Designing an antibody Fv against a Lachnospiraceae acyl carrier protein

The starting design is an antibody Fv that sits with both variable domains against a largely helical acyl carrier protein from Lachnospiraceae. Every structure and binding outcome here is computed, and none is measured.

Target sequence: MCNLEKYDEIFVDVFSIEEKNLNENIVRGAVKDWDSLGHVKLITTIEDVFNIMFDTEDILEFDSYDKGKEILKKYNITV

Starting design: VH: DVQLQESGPGLVKPSQSLSLTCSVTGYSDTSSYRINWIRQFPGNKLEWMGYIIFDIFTEYNPSLKNRVSITRDTSKNQFFLKLNSVTAEDTARYYCTRGGNGFNYWGQGTLVTVSA VL: DIVMTQSQKFMSTSVGDRVSITCKASQNVKFRVAWYQQKPGQSPKLLIYSADDRYTGVPDRFTGSGSGTDFTLTINNMKSEDLADYFCQQSSGTPPTFGAGTKLELK

A model of the two together, with the target as the first chain:
């Protein structure tokens, strides 16, 4: 699977949302299951799937589907 | 280099509690680490026991039926396993590991024998 | 629990062979499979994560493949240092679970 497919599957799995609905509107304030536990599950799953370790600032700034794609560029992951 | 090392008593009597420590070296801030405990039985079967992350988020293997707890001392980069009410079937090599989609760091493991 | 089945407990092989170790999940685990190597007296070492990604420092003769329920670890040009136990592991469901292992032995 390509990086985008892996990235999308993580959002589908953690937040129980349909892949077709993954777009710029997927932001922390608009996603029901994106509470503190959901955030931790999202971050740690992304770290493990892509074999990276986020800096603390990146964890805090990761507040949307699109922002996450930008953050991953810092770690040489293009999605 | 990040290293994990397990420590604790190698012999525990039935019905008592097993208590182990995982010490992390080579990194000063492990707050975001997902630290797991995994055990390997005689015959090589591996069983995930649970994890902790950010001192407060834990999940445990349901097969352990609330016998397990995992905690952390944030000041010492140490993580702890407690397994209550042990029997001979809990005899295994116990590992602490980092990761969740592939466990990329493993300690050497510590053998715990449960015997009268 | 998701059961990971490695149908071959032992496999006889020779140096230079291409070896394929299989693992079947009891339900769809998508790409969330890892493979480990364990030598006697050592802890498991991660070889493959996310079904087909080689972990850092793993020789390119090790390849992972598969998705869904059927997964394979392939060793091209088998070397004597590759004699070990190999385990698959899924992380799609909780708890994560391991296969029972496949031991590679010399013929």
């Amino acid at each position: 699977m390509c990086n985008l497919e892996k990235y999308d599957e993580i959002f589908v799995d953690v937040f129980s949302i349909e892949e077709k609905n993954l777009n710029e509107n997927i932001v922390r304030g608009a996603v029901k299951d994106w509470d503190s536990l959901g955030h931790v599950k999202l971050i740690t799953t992304i770290e493990d799937v892509f074999n990276i370790m986020f800096d603390t600032e990146d964890i805090l700034e990761f507040d949307s589907y699109d922002k996450g794609k930008e953050i991953l560029k810092k770690y040489n992951i293009t999605v | 280099d990040v290293q994990l090392q397990e420590s604790g008593p190698g012999l525990v009597k039935p019905s008592q509690s097993l208590s182990l420590t995982c010490s992390v070296t080579g990194y000063s801030d492990t707050s975001s680490y997902r630290i797991n405990w995994i055990r390997q039985f005689p015959g090589n079967k591996l069983e995930w026991m649970g994890y902790i992350i950010f001192d407060i988020f834990t999940e445990y293997n349901p097969s352990l039926k609330n016998r397990v707890s995992i905690t952390r001392d944030t000041s010492k980069n140490q993580f702890f396993l407690k397994l209550n009410s042990v029997t001979a079937e809990d005899t295994a090599r116990y590992y602490c590991t980092r990761g969740g989609n592939g466990f990329n760091y493993w300690g050497q493991g510590t053998l715990v024998t449960v015997s009268a | 629990d998701i059961v990971m089945t490695q149908s071959q407990k032992f496999m006889s092989t020779s140096v230079g062979d291409r070896v394929s170790i299989t693992c079947k999940a009891s339900q769809n685990v998508k790409f969330r499979v890892a493979w480990y190597q364990q030598k006697p007296g050592q802890s498991p070492k991660l070889l493959i994560y996310s079904a087909d990604d080689r972990y850092t420092g793993v020789p390119d003769r090790f390849t992972g493949s598969g998705s869904g329920t059927d997964f394979t670890l392939t060793i091209n040009n088998m070397k004597s240092e590759d004699l070990a136990d190999y385990f698959c592991q899924q992380s799609s469901g909780t708890p994560p679970t391991f296969g029972a292992g496949t031991k590679l032995e010399l013929k």

Binder residues carry H: for the heavy chain or L: for the light chain, and target residues have no prefix. Numbering runs sequentially along each chain.

On the heavy side, CDR-H2 rests on L37, V40 and T44, while H:Y33 and H:R98 lie against loop residue M53, and CDR-H3 hydrogen-bonds to D48. On the light side, L:F31 covers M1, K6, E9 and V49, with nearby salt bridges to K6, E9 and D13. Each design is built on and compared with the reference, meaning the best design so far.

Relative to the starting design, L:S92R seems to strongly favor complex formation in the prediction. The CDR-L3 serine has no lasting target contact, whereas arginine reaches D13 and forms a salt bridge. L:K30 also pairs with D13, while L:R32 trades its bridge to E9 for packing on V49. A long, positive side chain probably suits this acidic stretch of helix. This design becomes the reference.

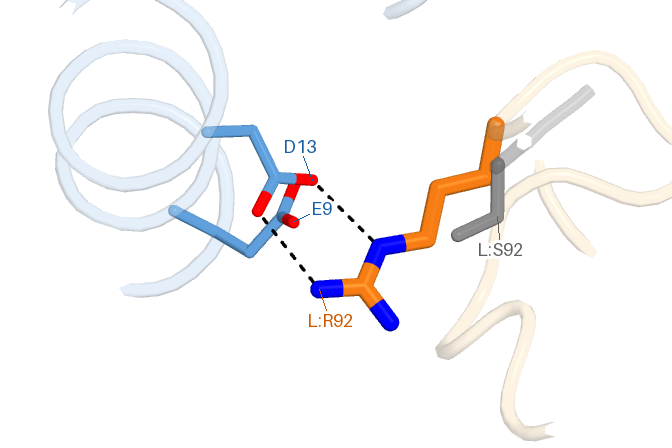
L:S92R near E9 and D13, with the old side chain in gray, the new one in orange and target residues in blue. Each close-up shows one of several predicted models, with close polar atoms joined by dashes; the text follows the consensus of the predictions, so the two can differ.

With H:I53F/L:R32Y/L:Y55S, the binder is predicted to grip the target better. In CDR-H2, isoleucine only grazes V40 and T44, but phenylalanine settles against both and against I43. In CDR-L1, tyrosine keeps the arginine's contact with V49 and adds packing and a hydrogen bond at D13. The CDR-L2 serine gives up most of the old tyrosine's contact with N51. The new rings plausibly fit the helical surface more closely, though credit cannot be divided. All three mutations carry forward.

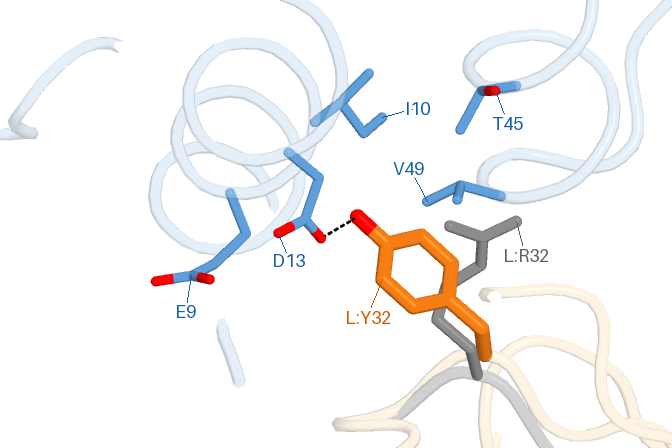
L:R32Y among E9, I10, D13, T45 and V49.

The affinity of H:G99S/L:Y49K is estimated to be lower than that of the reference. Position H:99 in CDR-H3 stays at the fringe of the interface with either residue. The framework tyrosine L:Y49 lies across V49, F50 and N51, while lysine retains only N51. Losing that hydrophobic cover is a plausible cause, although the serine may contribute. The reference stands.

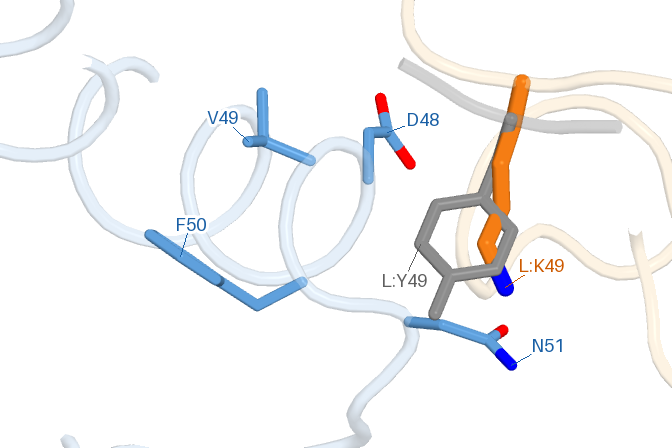
L:Y49K beside D48, V49, F50 and N51.

Once L:Y32I is in place, the binder is expected to bind more loosely. Tyrosine hydrogen-bonds to D13 and packs against D13 and V49, whereas isoleucine merely brushes V49. Neighboring L:K30 also stops packing on E9. A short, branched side chain probably lacks the reach this position needs, and the tyrosine stays.

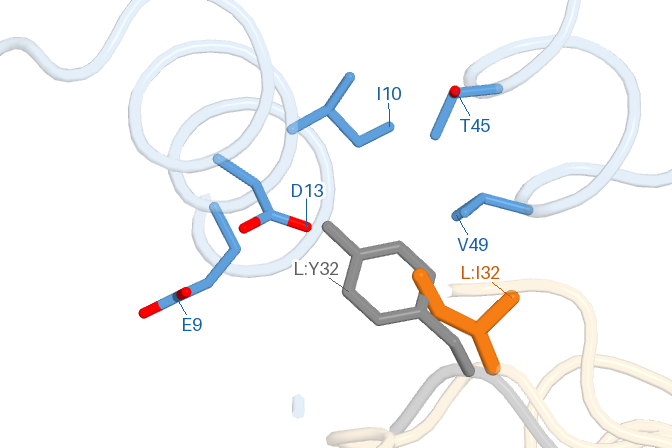
L:Y32I with E9, I10, D13, T45 and V49.

H:Y105E yields a binder predicted to be about equivalent to the reference. Neither residue makes a lasting target contact from this end of CDR-H3, which likely explains why a large change in chemistry matters so little. The mutation is not kept.

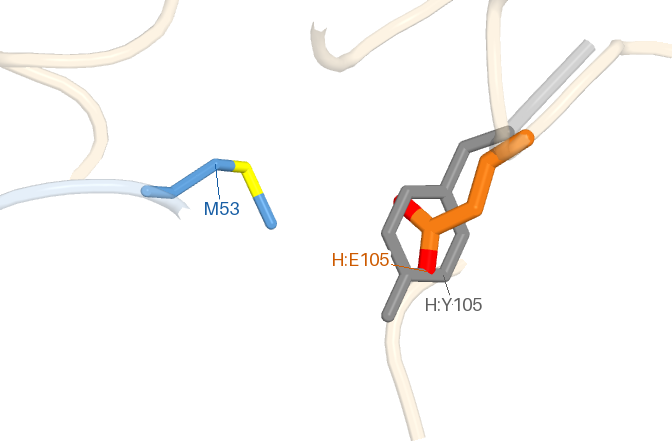
H:Y105E shown with M53.

Relative to the reference, L:Y49L seems to disfavor complex formation in the model. Like lysine, leucine holds on to N51 but loses V49 and F50. Because this mutation comes alone, it shows the position matters, and suggests that hydrophobicity cannot replace the breadth of the ring. L:Y49 is retained.

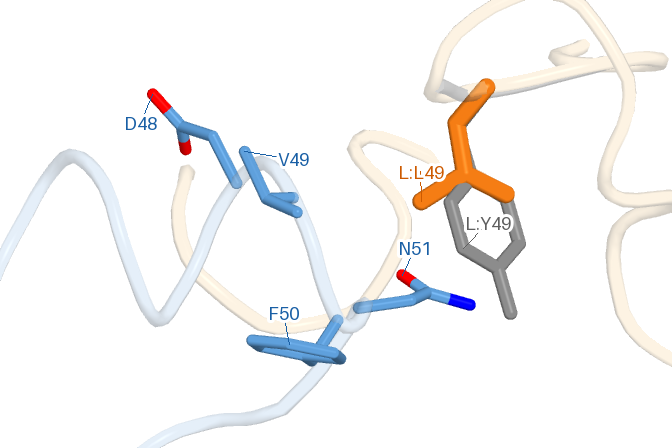
L:Y49L beside D48, V49, F50 and N51.

With L:F31L, the binder is predicted to grip the target far worse. Leucine still meets M1 and V49 but no longer packs on K6 or E9, and new contact between L:Y32 and T45 does not compensate. Lysine and glutamate have nonpolar stems beneath their charged tips, and the flat phenylalanine ring probably takes advantage of them. The reference is unchanged.

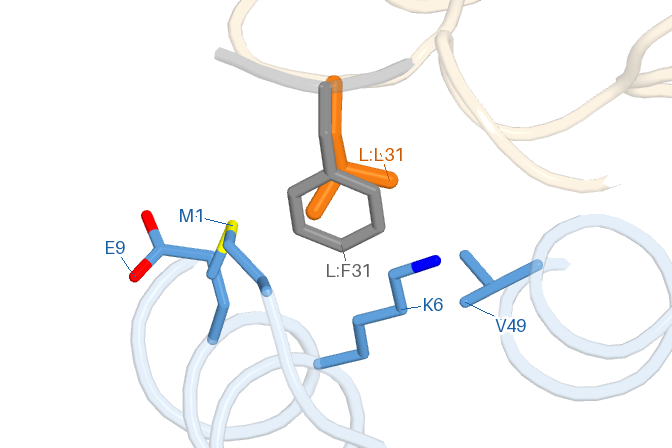
L:F31L among M1, K6, E9 and V49.

The affinity of H:R98Y/H:N101G is estimated to be higher than that of the reference. Tyrosine packs on M53, as arginine does. At H:101, asparagine packs on D48 and hydrogen-bonds to it through the binder's backbone, while glycine makes backbone-to-backbone hydrogen bonds with both E47 and D48. H:F57 also gains contact with S36. Removing the side chain may let CDR-H3 nestle against the end of this helix, but neither mutation is tested alone. Both enter the reference.

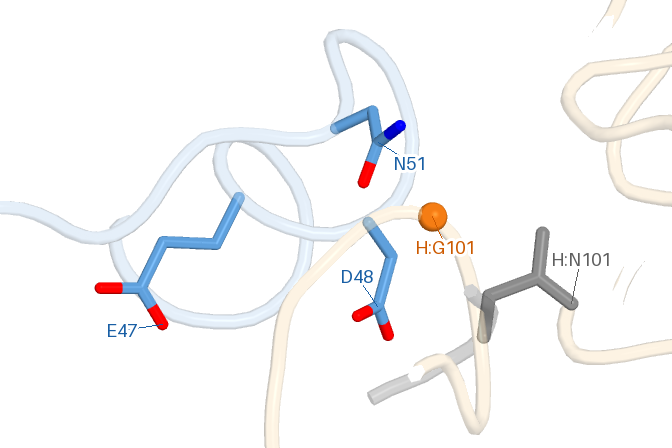
H:N101G near E47, D48 and N51, with the old binder laid onto the new pose.

Once H:G100P/L:F31S is introduced, the binder is expected to bind far more loosely. The CDR-H3 glycine only skims the stretch from E47 to M53, whereas proline presses on N51 and I52. Serine hydrogen-bonds to E9 but surrenders all the packing of L:F31. L:S50 gains contacts with K6 and V49, while CDR-H2 loses I43 and S36, and L:K30 loses its bridge to E9. The missing ring could explain much of this, and proline may also constrain the loop. Neither mutation is kept.

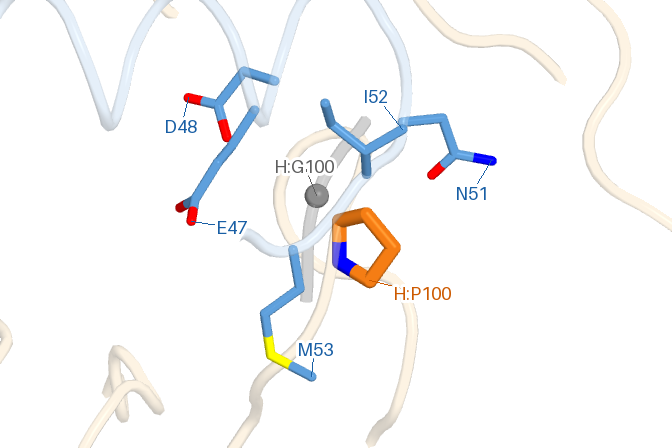
H:G100P beside E47, D48, N51, I52 and M53.

H:N104A/L:Y32M yields a binder predicted to match the reference roughly. Alanine removes a CDR-H3 hydrogen bond to N51, and methionine replaces the tyrosine's hydrogen bond and packing with glancing contact at D13 and T45. These losses do not explain the even outcome. Methionine may reach better than isoleucine, or the mutations may offset each other, but the two hydrogen bonds look dispensable in this combination. The reference stays.

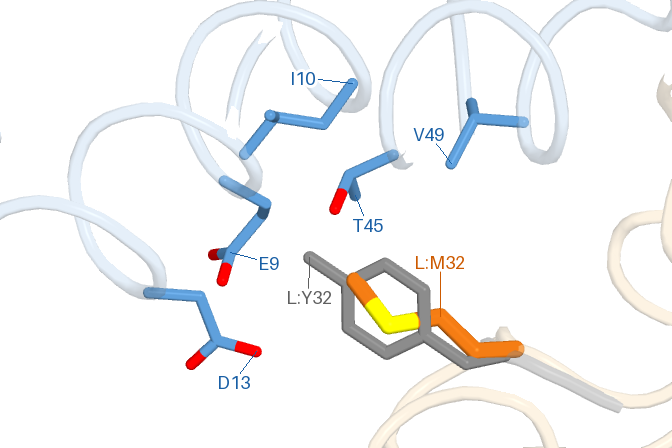
L:Y32M with E9, I10, D13, T45 and V49.

Relative to the reference, H:S32G/H:G99S/L:S50N seems to strongly disfavor complex formation in the prediction. Glycine in CDR-H1 removes a hydrogen bond to the backbone of the target's F54, and H:S99 is again peripheral. In CDR-L2, asparagine preserves the serine's hydrogen bond to the V49 backbone and adds packing there, but L:Y49 loses V49 and F50, and H:F57 loses S36. The asparagine may crowd out the tyrosine, though no single mutation can be blamed. All three are dropped.

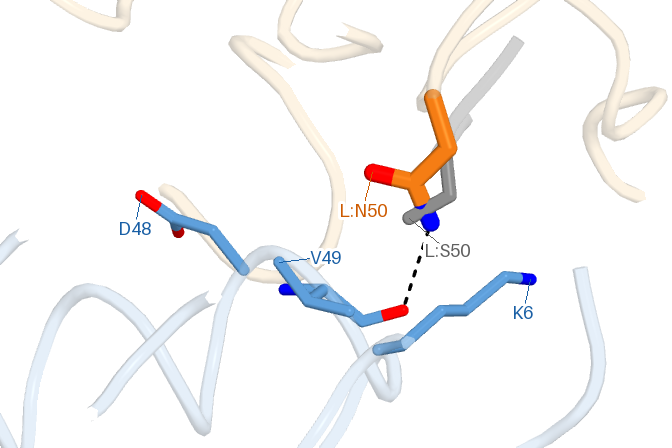
L:S50N near K6, D48 and V49.

With H:Y33L/L:F31W, the binder is predicted to grip the target far worse. Leucine in CDR-H1 keeps only a trace of the tyrosine's packing on M53. Tryptophan touches the same residues as L:F31, so its contacts reveal no defect. The cost could come from uncovering M53, from an awkward fit of the larger ring, or from both. The reference holds.

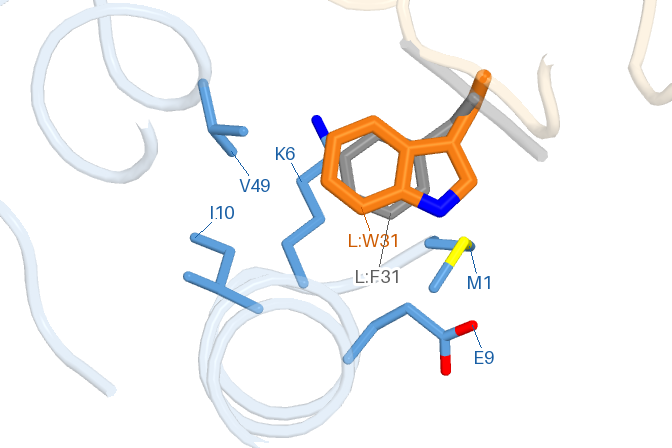
L:F31W among M1, K6, E9, I10 and V49.

The affinity of H:G100D/H:G101D/L:R92K is estimated to be far lower than that of the reference. The complex cannot be modelled reliably, so the new contacts are unknown. In the reference, these glycines lie beside E47 and D48, where aspartates would add both bulk and repelling charge. That seems a likelier cause than lysine, which preserves the positive charge of the arginine facing D13, but the effects are not separated. None is kept.

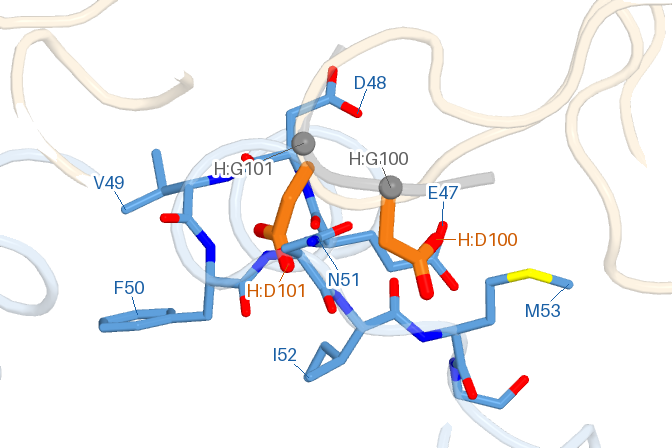
H:G100D/H:G101D beside target residues E47 through F54, with the variant laid onto the earlier design's pose.

Once H:G100N is in place, the binder is expected to bind more loosely. Asparagine turns glycine's light touch into packing on N51, I52 and M53, and H:R34 gains a hydrogen bond to the T44 backbone. The added contacts do not explain the decline. Taken with the proline and aspartate designs, this suggests that the loop needs glycine's small size or backbone freedom, and H:G100 stays.

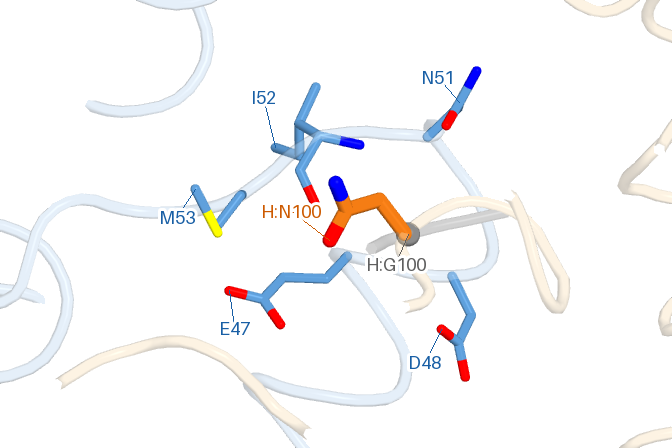
H:G100N beside E47, D48, N51, I52 and M53.

H:F53L/L:F31E yields a binder predicted to be far looser. H:F53 spans V40, I43, T44 and I59, while leucine scarcely reaches V40. Glutamate abandons the packing of L:F31 and puts a negative charge near E9. L:Y32 also loses D13, and L:Y49 loses F50. Lost packing and repulsion probably combine, and the reference is retained.

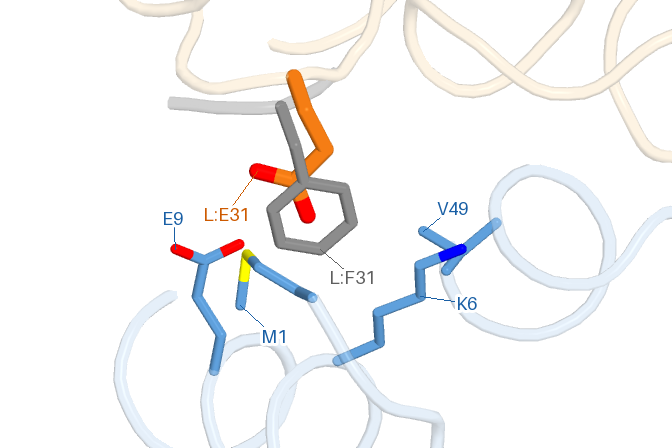
L:F31E among M1, K6, E9 and V49.

Relative to the reference, H:F54W seems to leave predicted complex formation about the same. Both CDR-H2 rings rest on T56 and I59, and tryptophan extends to L60. There is apparently room for the larger ring but little reward, so it is not adopted.

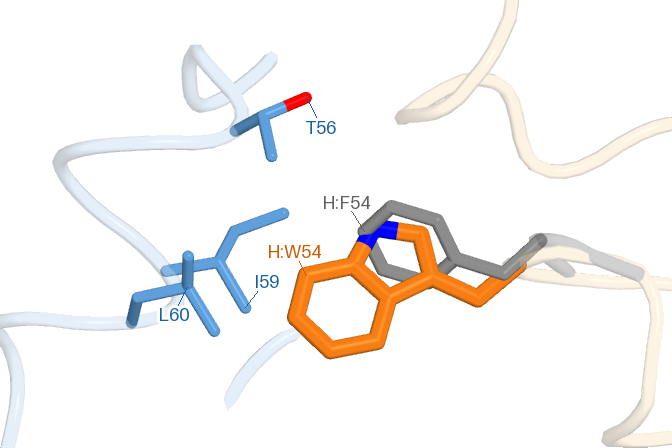
H:F54W against T56, I59 and L60.

The best design overall is H:I53F/H:R98Y/H:N101G/L:R32Y/L:Y55S/L:S92R. It is predicted to bind far better than the starting design, and its interface is modelled with confidence.

Final design: VH: DVQLQESGPGLVKPSQSLSLTCSVTGYSDTSSYRINWIRQFPGNKLEWMGYIFFDIFTEYNPSLKNRVSITRDTSKNQFFLKLNSVTAEDTARYYCTYGGGGFNYWGQGTLVTVSA VL: DIVMTQSQKFMSTSVGDRVSITCKASQNVKFYVAWYQQKPGQSPKLLIYSADDRSTGVPDRFTGSGSGTDFTLTINNMKSEDLADYFCQQSRGTPPTFGAGTKLELK

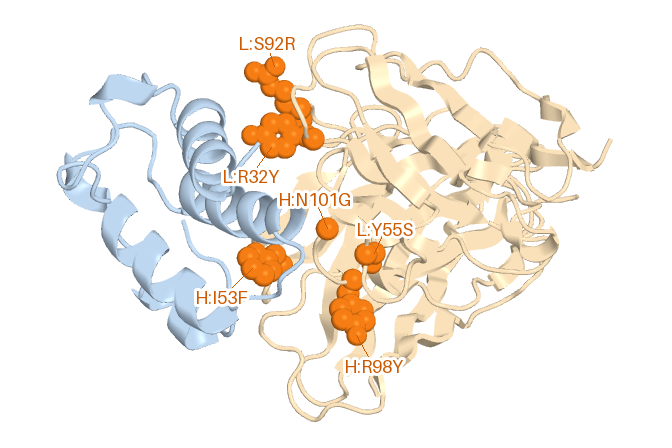
The whole final complex, with the target in pale blue, the binder in pale orange and side chains that differ from the start as orange spheres.

For this target, the predictions favor aromatic cover, positive charge beside the acidic helix, and a compact CDR-H3. The clearest evidence supports arginine at L:92 facing D13, phenylalanine at L:31 over M1, K6, E9 and V49, tyrosine at L:49 across V49, F50 and N51, and glycine at H:100. Position L:32 appears to need reach toward D13, from tyrosine or perhaps methionine. Evidence from combined mutations also supports phenylalanine at H:53 on the V40 patch, tyrosines at H:33 and H:98 against M53, and glycine at H:101 for backbone bonding to E47 and D48. Positions H:54 and H:105 tolerate the changes tried.

The predictions argue against shrinking the rings at L:31 and L:49, adding a side chain at H:100 and, less directly, placing acidic residues near E9, E47 or D48. Extra contacts alone are no guarantee of better predicted binding.